# Minibinder substitutions against 7,8-dihydroneopterin aldolase

The binder covered a surface of actinomycete 7,8-dihydroneopterin aldolase formed by a short helical stretch bearing aromatic and acidic side chains, and by a neighbouring proline-rich loop. All structures and binding effects described here were computed, not measured.

Target sequence: MTDSITLTGLRVNAHHGVYDFEKENGQDFVIDVTVWLDLLQAAASDDVTQTIHYGTLAEEVAAAAAHNPVDLIETVAERIAKVVLAHPPALRVQVTVHKPQAPISVPFTDVAVQITRSRP

Starting minibinder, 89 residues: GGLSPEEERREAERRRALRRAYRELYRLYRENRRYVNQEDRAEFFRMMIKLDDGIKEGVSEEEFEELVREAKEFAEEFERKMEARRRAQ

A model of the two together, with the target as the first chain:
């Protein structure tokens, strides 16, 4: 399956992290999502019910990323993957959670966690 | 056992001072974030982690004095650097 819907650069402010200053102040995280599904039926029928509405998907991903603070962005990525795969047409999802403002004591541009999950 | 009332008061005062330094430093960073490069950010978080460790683990009176001095000097240098960059616009 090569058909997909992508959401790139979804920015949320959230309070994930192990340090107290992260929990108190929050920071921006950037989310990328690729979900694989069969798009042939939606395209053939011009019918939104045969696909995943990417506006709804974006809202759900943003909410999953922004709420209920956790220590690890691995946990955030897993939570987002579950939300995406709850859509019946979704077959597989790749989630990337970027933490460009991570409190690291060496210079860097970005750090991210990326996971891939398939429907069982 | 445990600390005397006076020692407890001094420890509480040290923790409050570290929290004040911690929060003031973070506020300064947030206000100047657009002027902060990657090296500045690394130095900033190095100082923040030291403060966080001191708050969580506790510090001796000598360690406290050194940490507060270091944080103050860092904040002053950081602010001067950011002001210079802002004025250079």
């Amino acid at each position: 399956m090569t058909d997909s819907i992508t959401l790139t650069g979804l920015r949320v402010n959230a309070h994930h992290g192990v340090y107290d200053f992260e929990k108190e102040n929050g920071q921006d995280f950037v989310i990328d999502v690729t979900v694989w599904l069969d798009l042939l039926q939606a395209a053939a029928s011009d019918d939104v019910t045969q696909t995943i509405h990417y506006g709804t998907l974006a809202e759900e991903v943003a909410a999953a990323a922004a709420h209920n603070p956790v220590d690890l962005i691995e946990t955030v990525a897993e939570r987002i993957a579950k939300v995406v795969l709850a859509h019946p047409p979704a077959l597989r999802v790749q989630v990337t959670v970027h933490k460009p403002q991570a409190p690291i004591s060496v210079p860097f541009t970005d750090v991210a966690v990326q996971i891939t999950r398939s429907r069982p | 056992g445990g600390l005397s009332p006076e020692e407890e008061r001094r420890e509480a005062e040290r923790r409050r001072a570290l929290r004040r330094a911690y929060r003031e430093l973070y506020r300064l960073y947030r206000e100047n974030r657009r002027y902060v490069n990657q090296e500045d950010r690394a130095e900033f978080f190095r100082m923040m982690i030291k403060l966080d460790d001191g708050i969580k683990e506790g510090v001796s009176e000598e360690e406290f004095e050194e940490l507060v001095r270091e944080a103050k000097e860092f904040a002053e240098e950081f602010e001067r650097k950011m002001e210079a960059r802002r004025r250079a616009q």

Binder helix 1 faced target F21, E24 and N25, while helix 2 ran from the target loop at P103–F108 to target Y19 and D20. Each mutant was made from, and compared with, the running best. All substitutions were in the binder.

## 1. G54A+I55K

G54A+I55K was predicted to strengthen binding and became the running best. Neither original helix 2 residue had touched the target consistently. K55 lay against target D20 and formed a salt bridge, a plausible source of the gain. A54 made no lasting contact, although alanine generally stabilizes helices better than glycine.

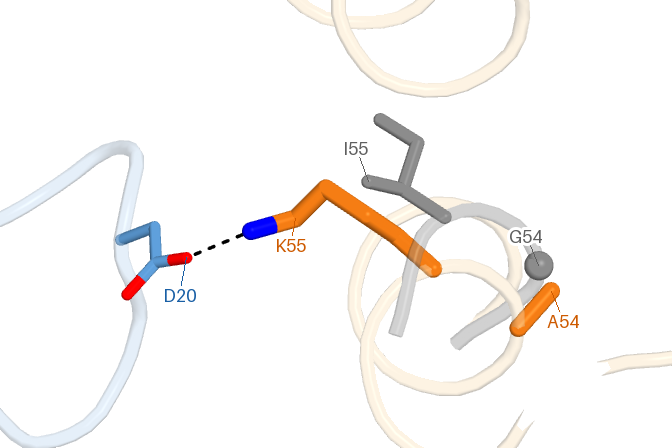
G54A+I55K near target D20, with old side chains gray, new ones orange and target residues blue. Each close-up shows one of several predicted models, with close polar atoms joined by dashes; the discussion ignores those that don't recur across predictions.

## 2. Y26H+D52Y

Predicted affinity was much lower for Y26H+D52Y. H26 still met target F21 and N25, adding a hydrogen bond to the latter. Y52 removed a like-charge pairing with target D20, but lost the aspartate's backbone hydrogen bond there and its packing on target F21. Binder Y22 and R23 also lost polar contacts with target E24, suggesting wider disruption.

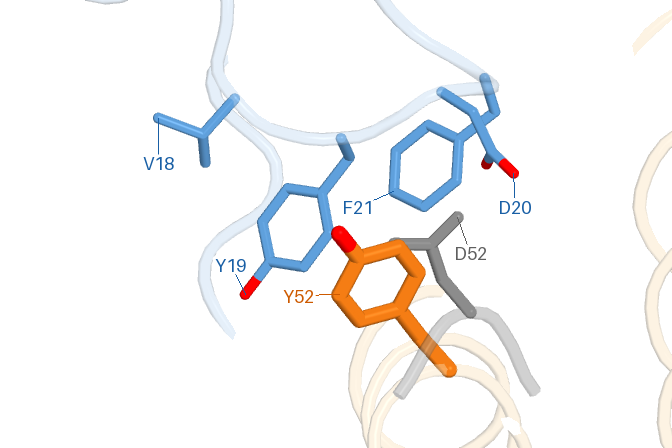
D52Y beside target V18, Y19, D20 and F21.

## 3. E65R

E65R was predicted to be neutral and was not kept. Neither glutamate nor arginine at this helix 3 position engaged the target, consistent with a charge reversal away from the interface.

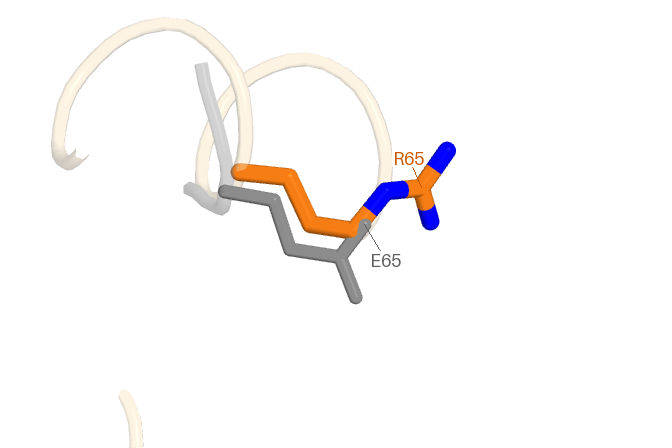
E65R, with no target residue near enough to show.

## 4. R33N+R41W

By the model, R33N+R41W was far less likely to bind, and the mutant could not be placed reliably. Binder R33 had only grazed target Q101, whereas R41 had hydrogen-bonded to the backbone of target F108. Losing arginine's long, flexible donor may have mattered, but neither substitution was tested alone.

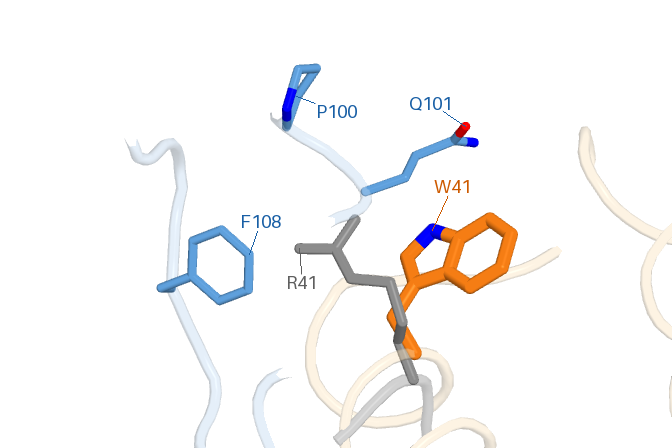
R41W near target P100, Q101 and F108.

## 5. Y22W+R41I

Y22W+R41I was predicted to bind worse. The binder settled elsewhere, with W22 against target A86 and I41 against target E60 and A63. Y22 had engaged target F21 and E24, and R41 the F108 backbone, so these polar side chains may have helped specify the original site.

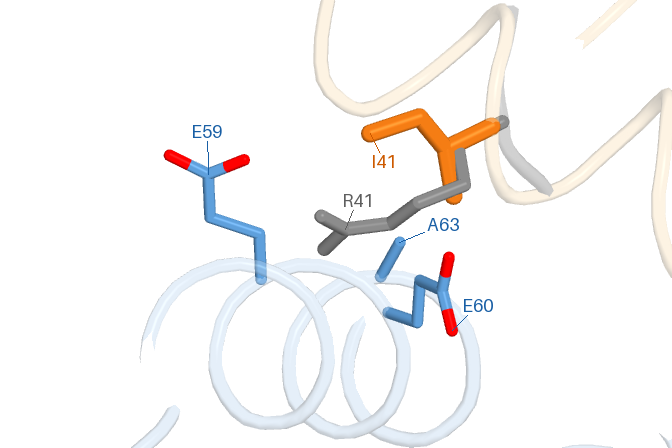
R41I near target E59, E60 and A63, with the old binder superposed on the new pose.

## 6. Y22N+R23N

The helix 1 pair Y22N+R23N was predicted to weaken binding. N22 scarcely reached target F21, where the tyrosine ring had packed, and N23 exchanged a salt bridge with target E24 for hydrogen bonds to E24 and N25. Binder R19 picked up a salt bridge to E24, apparently without making up the loss.

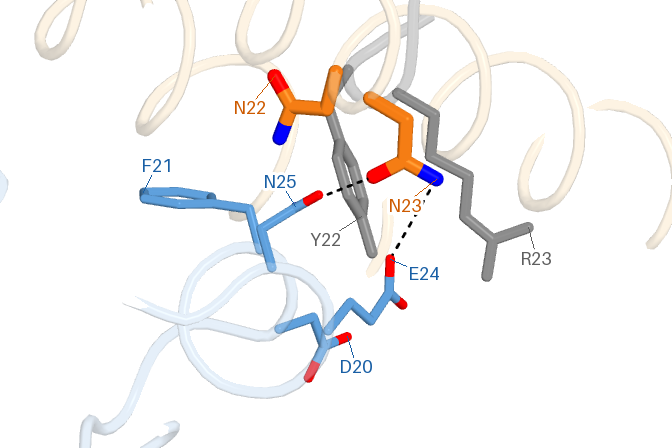
Y22N+R23N facing target D20, F21, E24 and N25.

## 7. M48V

M48V alone lowered predicted affinity. Valine, like methionine, touched target F21, and binder I49 gained packing on target F21 and P103. Binder D52, however, lost its hydrogen bond to the target D20 backbone, a possible cost of local repacking in this background.

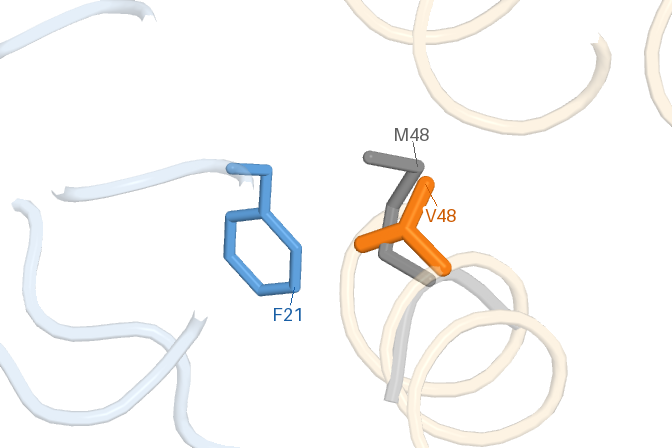
M48V against target F21.

## 8. Y26F+Q38S+F45M+R46H

Y26F+Q38S+F45M+R46H was predicted to be deleterious. Binder positions 26 and 45 both lost contact with target F21. S38 touched target P107 instead of hydrogen-bonding to T109, and H46 stayed against target S105 without arginine's backbone hydrogen bond. With hydrophobic and polar contacts lost together, no single cause could be assigned.

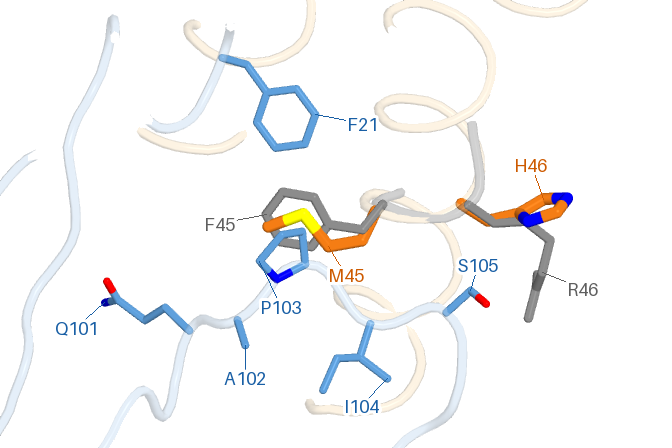
F45M+R46H near target F21 and Q101–S105.

## 9. Y26T+A42T+I49W+D52M

Y26T+A42T+I49W+D52M was predicted to bind far worse, with no dependable placement. The original residues had spanned the site: Y26 on target F21 and N25, A42 on the target loop, and I49 and D52 on target Y19. Added bulk at 42 or 49, or losing the ring at 26 or the hydrogen bond at 52, could each have contributed.

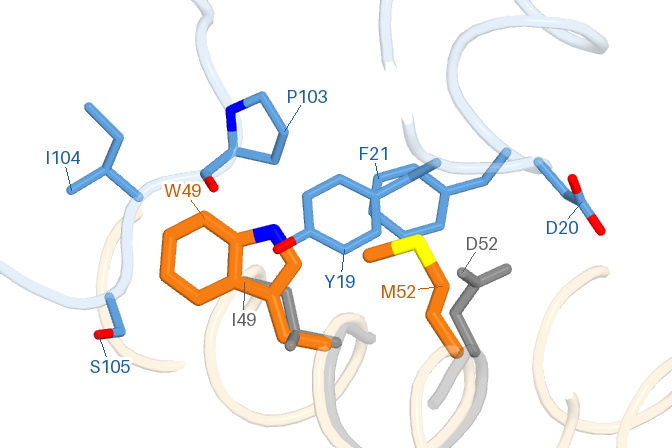
I49W+D52M near target Y19–F21 and P103–S105, superposed on the earlier pose.

## 10. Y26M

Y26M was predicted to weaken binding sharply. Methionine reached the same target residues as tyrosine, F21 and N25, so the contacts did not explain the drop. A flat, rigid ring may have fitted this surface better than a flexible chain.

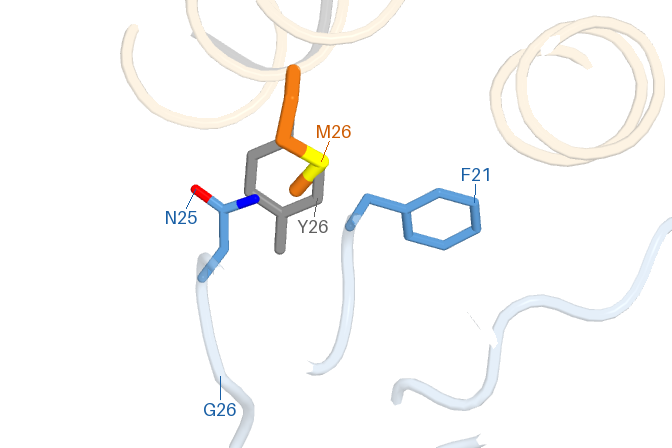
Y26M beside target F21, N25 and G26.

## 11. Y26W+K56S

The model made Y26W+K56S less likely to bind. The larger W26 retained target N25 but missed F21. S56 was apparently too short to replace lysine's salt bridge with target D20 or its hydrogen bond to the target V18 backbone. Either loss could have been responsible.

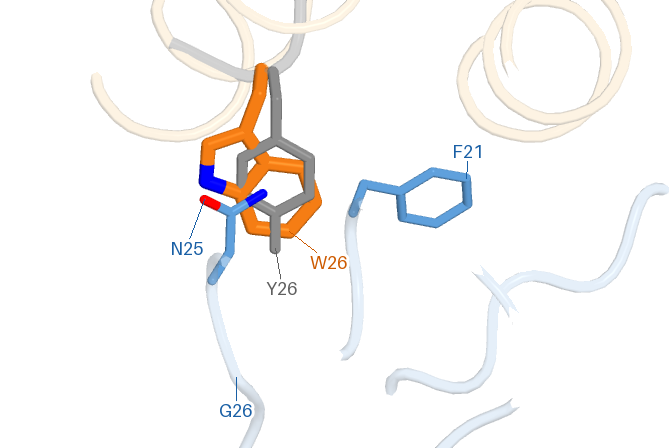
Y26W beside target F21, N25 and G26.

## 12. R46V

R46V was predicted to be strongly deleterious. Valine still rested on target S105, but its side chain could not supply arginine's hydrogen bond to that residue's backbone. This suggested that the loop edge needed a well-placed donor as well as packing.

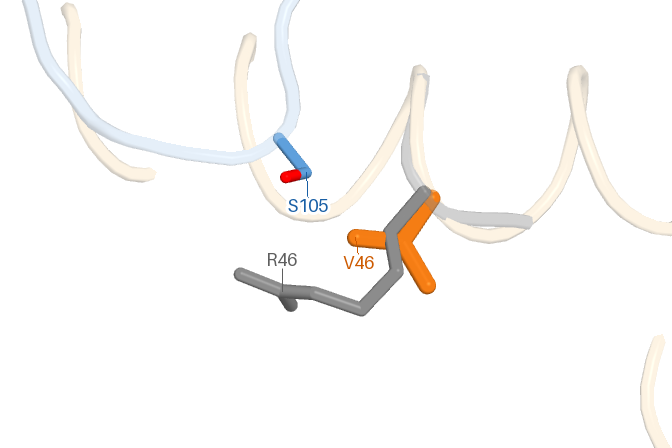
R46V next to target S105.

## 13. Y22K+A42T

For Y22K+A42T, predicted affinity was far lower and the binder's placement was uncertain. Y22 had packed on target F21 and hydrogen-bonded to E24, while A42 had nestled against target S105, V106 and P107. Lysine lacked the ring, and branched threonine may have crowded the loop, but their effects were not separated.

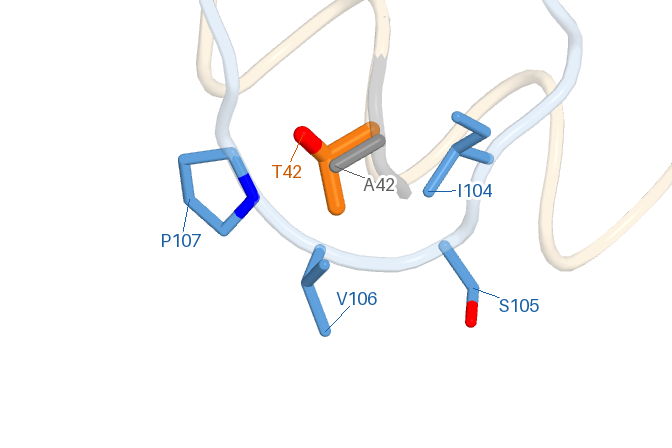
A42T against target I104–P107.

## 14. Q38L

Q38L was predicted to bind better and replaced the running best. This helix 2 position traded a hydrogen bond with target T109 for packing on target F108, and binder K56 gained contact with target D20. Covering an aromatic side chain with leucine was probably worth more than the polar contact given up.

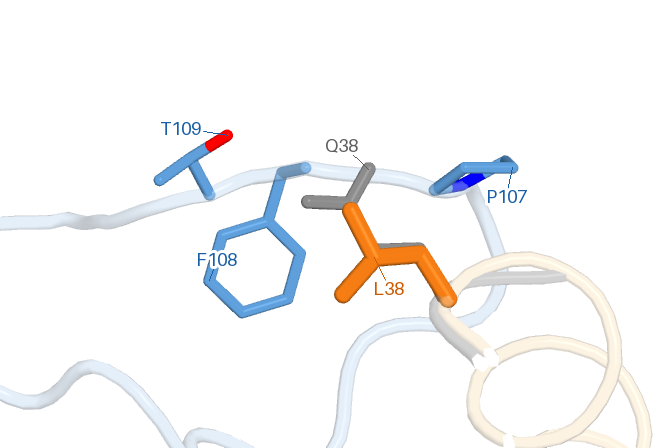
Q38L near target P107, F108 and T109.

## 15. E6R+Y26F+M48V+K50A

E6R+Y26F+M48V+K50A was predicted to be beneficial and was carried forward. Positions 6 and 50 had no persistent target contact before or after. Y26 had touched only target N25 in the preceding design, whereas F26 met target F21. V48 stayed on F21, and binder I49 added F21 and P103. Binder R19 took over from R23 in the salt bridge to target E24.

Better enclosure of F21 may have helped, but no substitution could be credited individually. Y26F and M48V had each appeared in mutants predicted to bind worse, suggesting that context mattered.

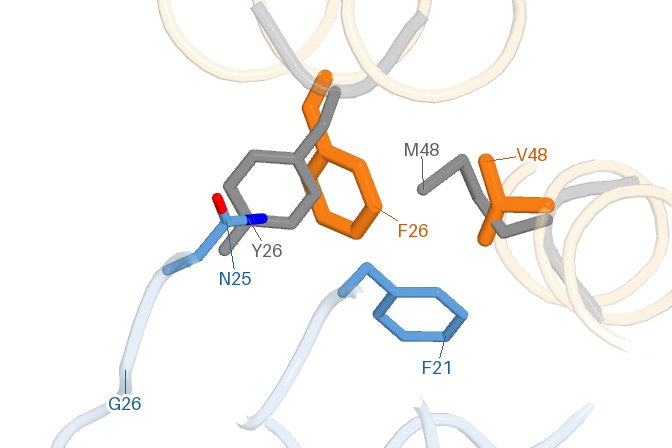
Y26F+M48V around target F21, N25 and G26.

## 16. F45V

F45V was predicted to bind much worse. Phenylalanine had spanned target F21 and P103, whereas valine reached only P103 and I104. Packing of binder Y22 on target E24 and of A42 on target S105 also disappeared. The ring probably tied the two halves of the site together.

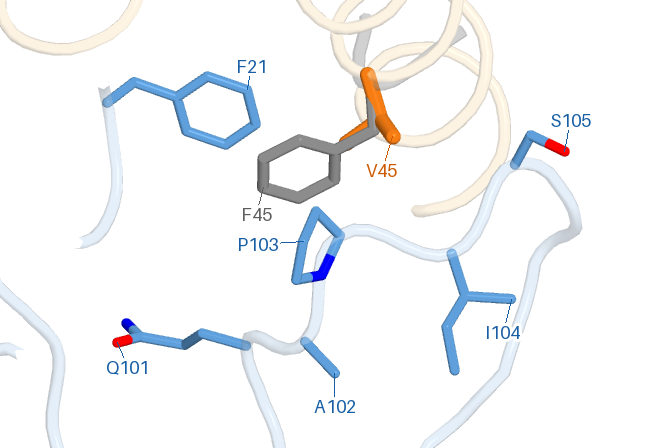
F45V near target F21 and Q101–S105.

## 17. R19N

R19N greatly reduced predicted affinity. The short, neutral asparagine lost the salt bridge to target E24. Binder Y22 also let go of E24, and D52 lost its hydrogen bond to the target D20 backbone, so the arginine may have steadied more than its own contact.

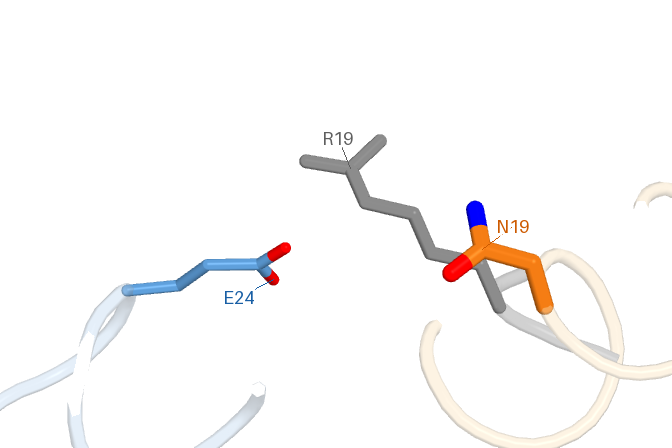
R19N opposite target E24.

## 18. Y22L+R23I+F26Y+R41F

Y22L+R23I+F26Y+R41F was far less likely to bind, by the model, which found no trustworthy arrangement. R23 had only brushed target E24, and F26 had rested on target F21. Y22 had hydrogen-bonded to E24, and R41 to the target backbone at P100 and F108. Leucine and phenylalanine could not make those bonds, a plausible but unisolated cause.

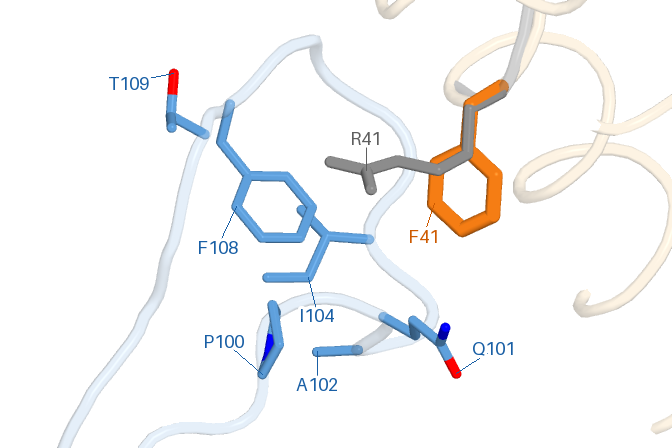
R41F near target P100–A102, I104, F108 and T109, superposed on the earlier pose.

## 19. L38M+D52N

L38M+D52N left predicted affinity essentially unchanged and was not adopted. M38 kept target F108 and added T109. N52 preserved packing on target Y19 and F21 and the hydrogen bond to the D20 backbone, while removing the like charge. Binder K55 lost packing on D20 and K56 its bond to target V18, so gains and losses may have cancelled.

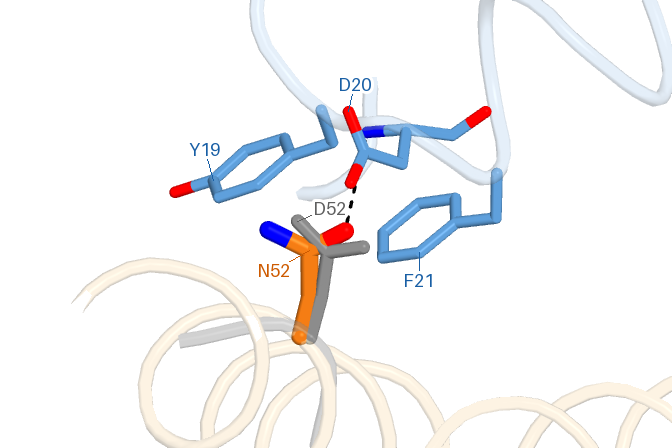
D52N beside target Y19, D20 and F21.

## Final design and the target's preferences

The best design overall was mutant 15, E6R+Y26F+Q38L+M48V+K50A+G54A+I55K relative to the start. It was predicted to bind far better than the starting binder, with a confidently modelled interface.

Final sequence: GGLSPREERREAERRRALRRAYRELFRLYRENRRYVNLEDRAEFFRMVIALDDAKKEGVSEEEFEELVREAKEFAEEFERKMEARRRAQ

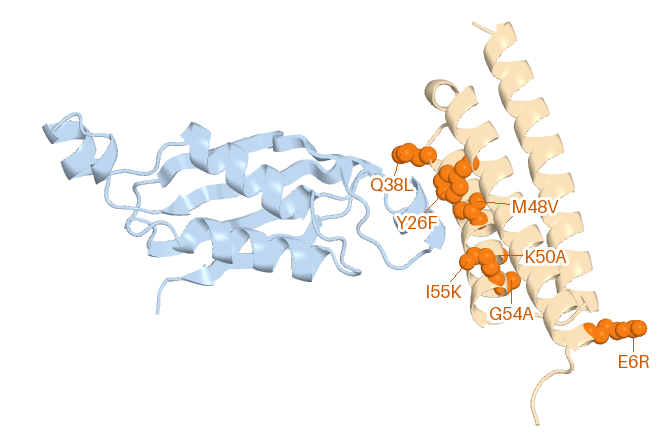
The final complex, with the target pale blue, the binder pale orange and side chains differing from the start as orange spheres.

The predictions favored a hydrophobic enclosure of target F21, formed by binder Y22, F26, F45, V48 and I49. Single substitutions supported rings at 45 and 26, while valine at 48 was favored only in combination. Along the target loop, they favored leucine at 38 against F108, with methionine apparently tolerated, and arginine at 46 to bond the S105 backbone. Small A42 and the backbone donor R41 also appeared worth retaining, although both were varied only alongside other positions.

At the acidic edge, the predictions favored positive side chains, with binder R19 facing target E24 and K55 and K56 beside target D20. Position 52 seemed to suit a compact polar residue, aspartate or asparagine, that could bond the D20 backbone. They disfavored shrinking the ring at 45, exchanging the ring at 26 for a flexible chain, and replacing the long donors at 19 or 46 with short side chains. Every combination that removed Y22 or R41 also had lower predicted affinity.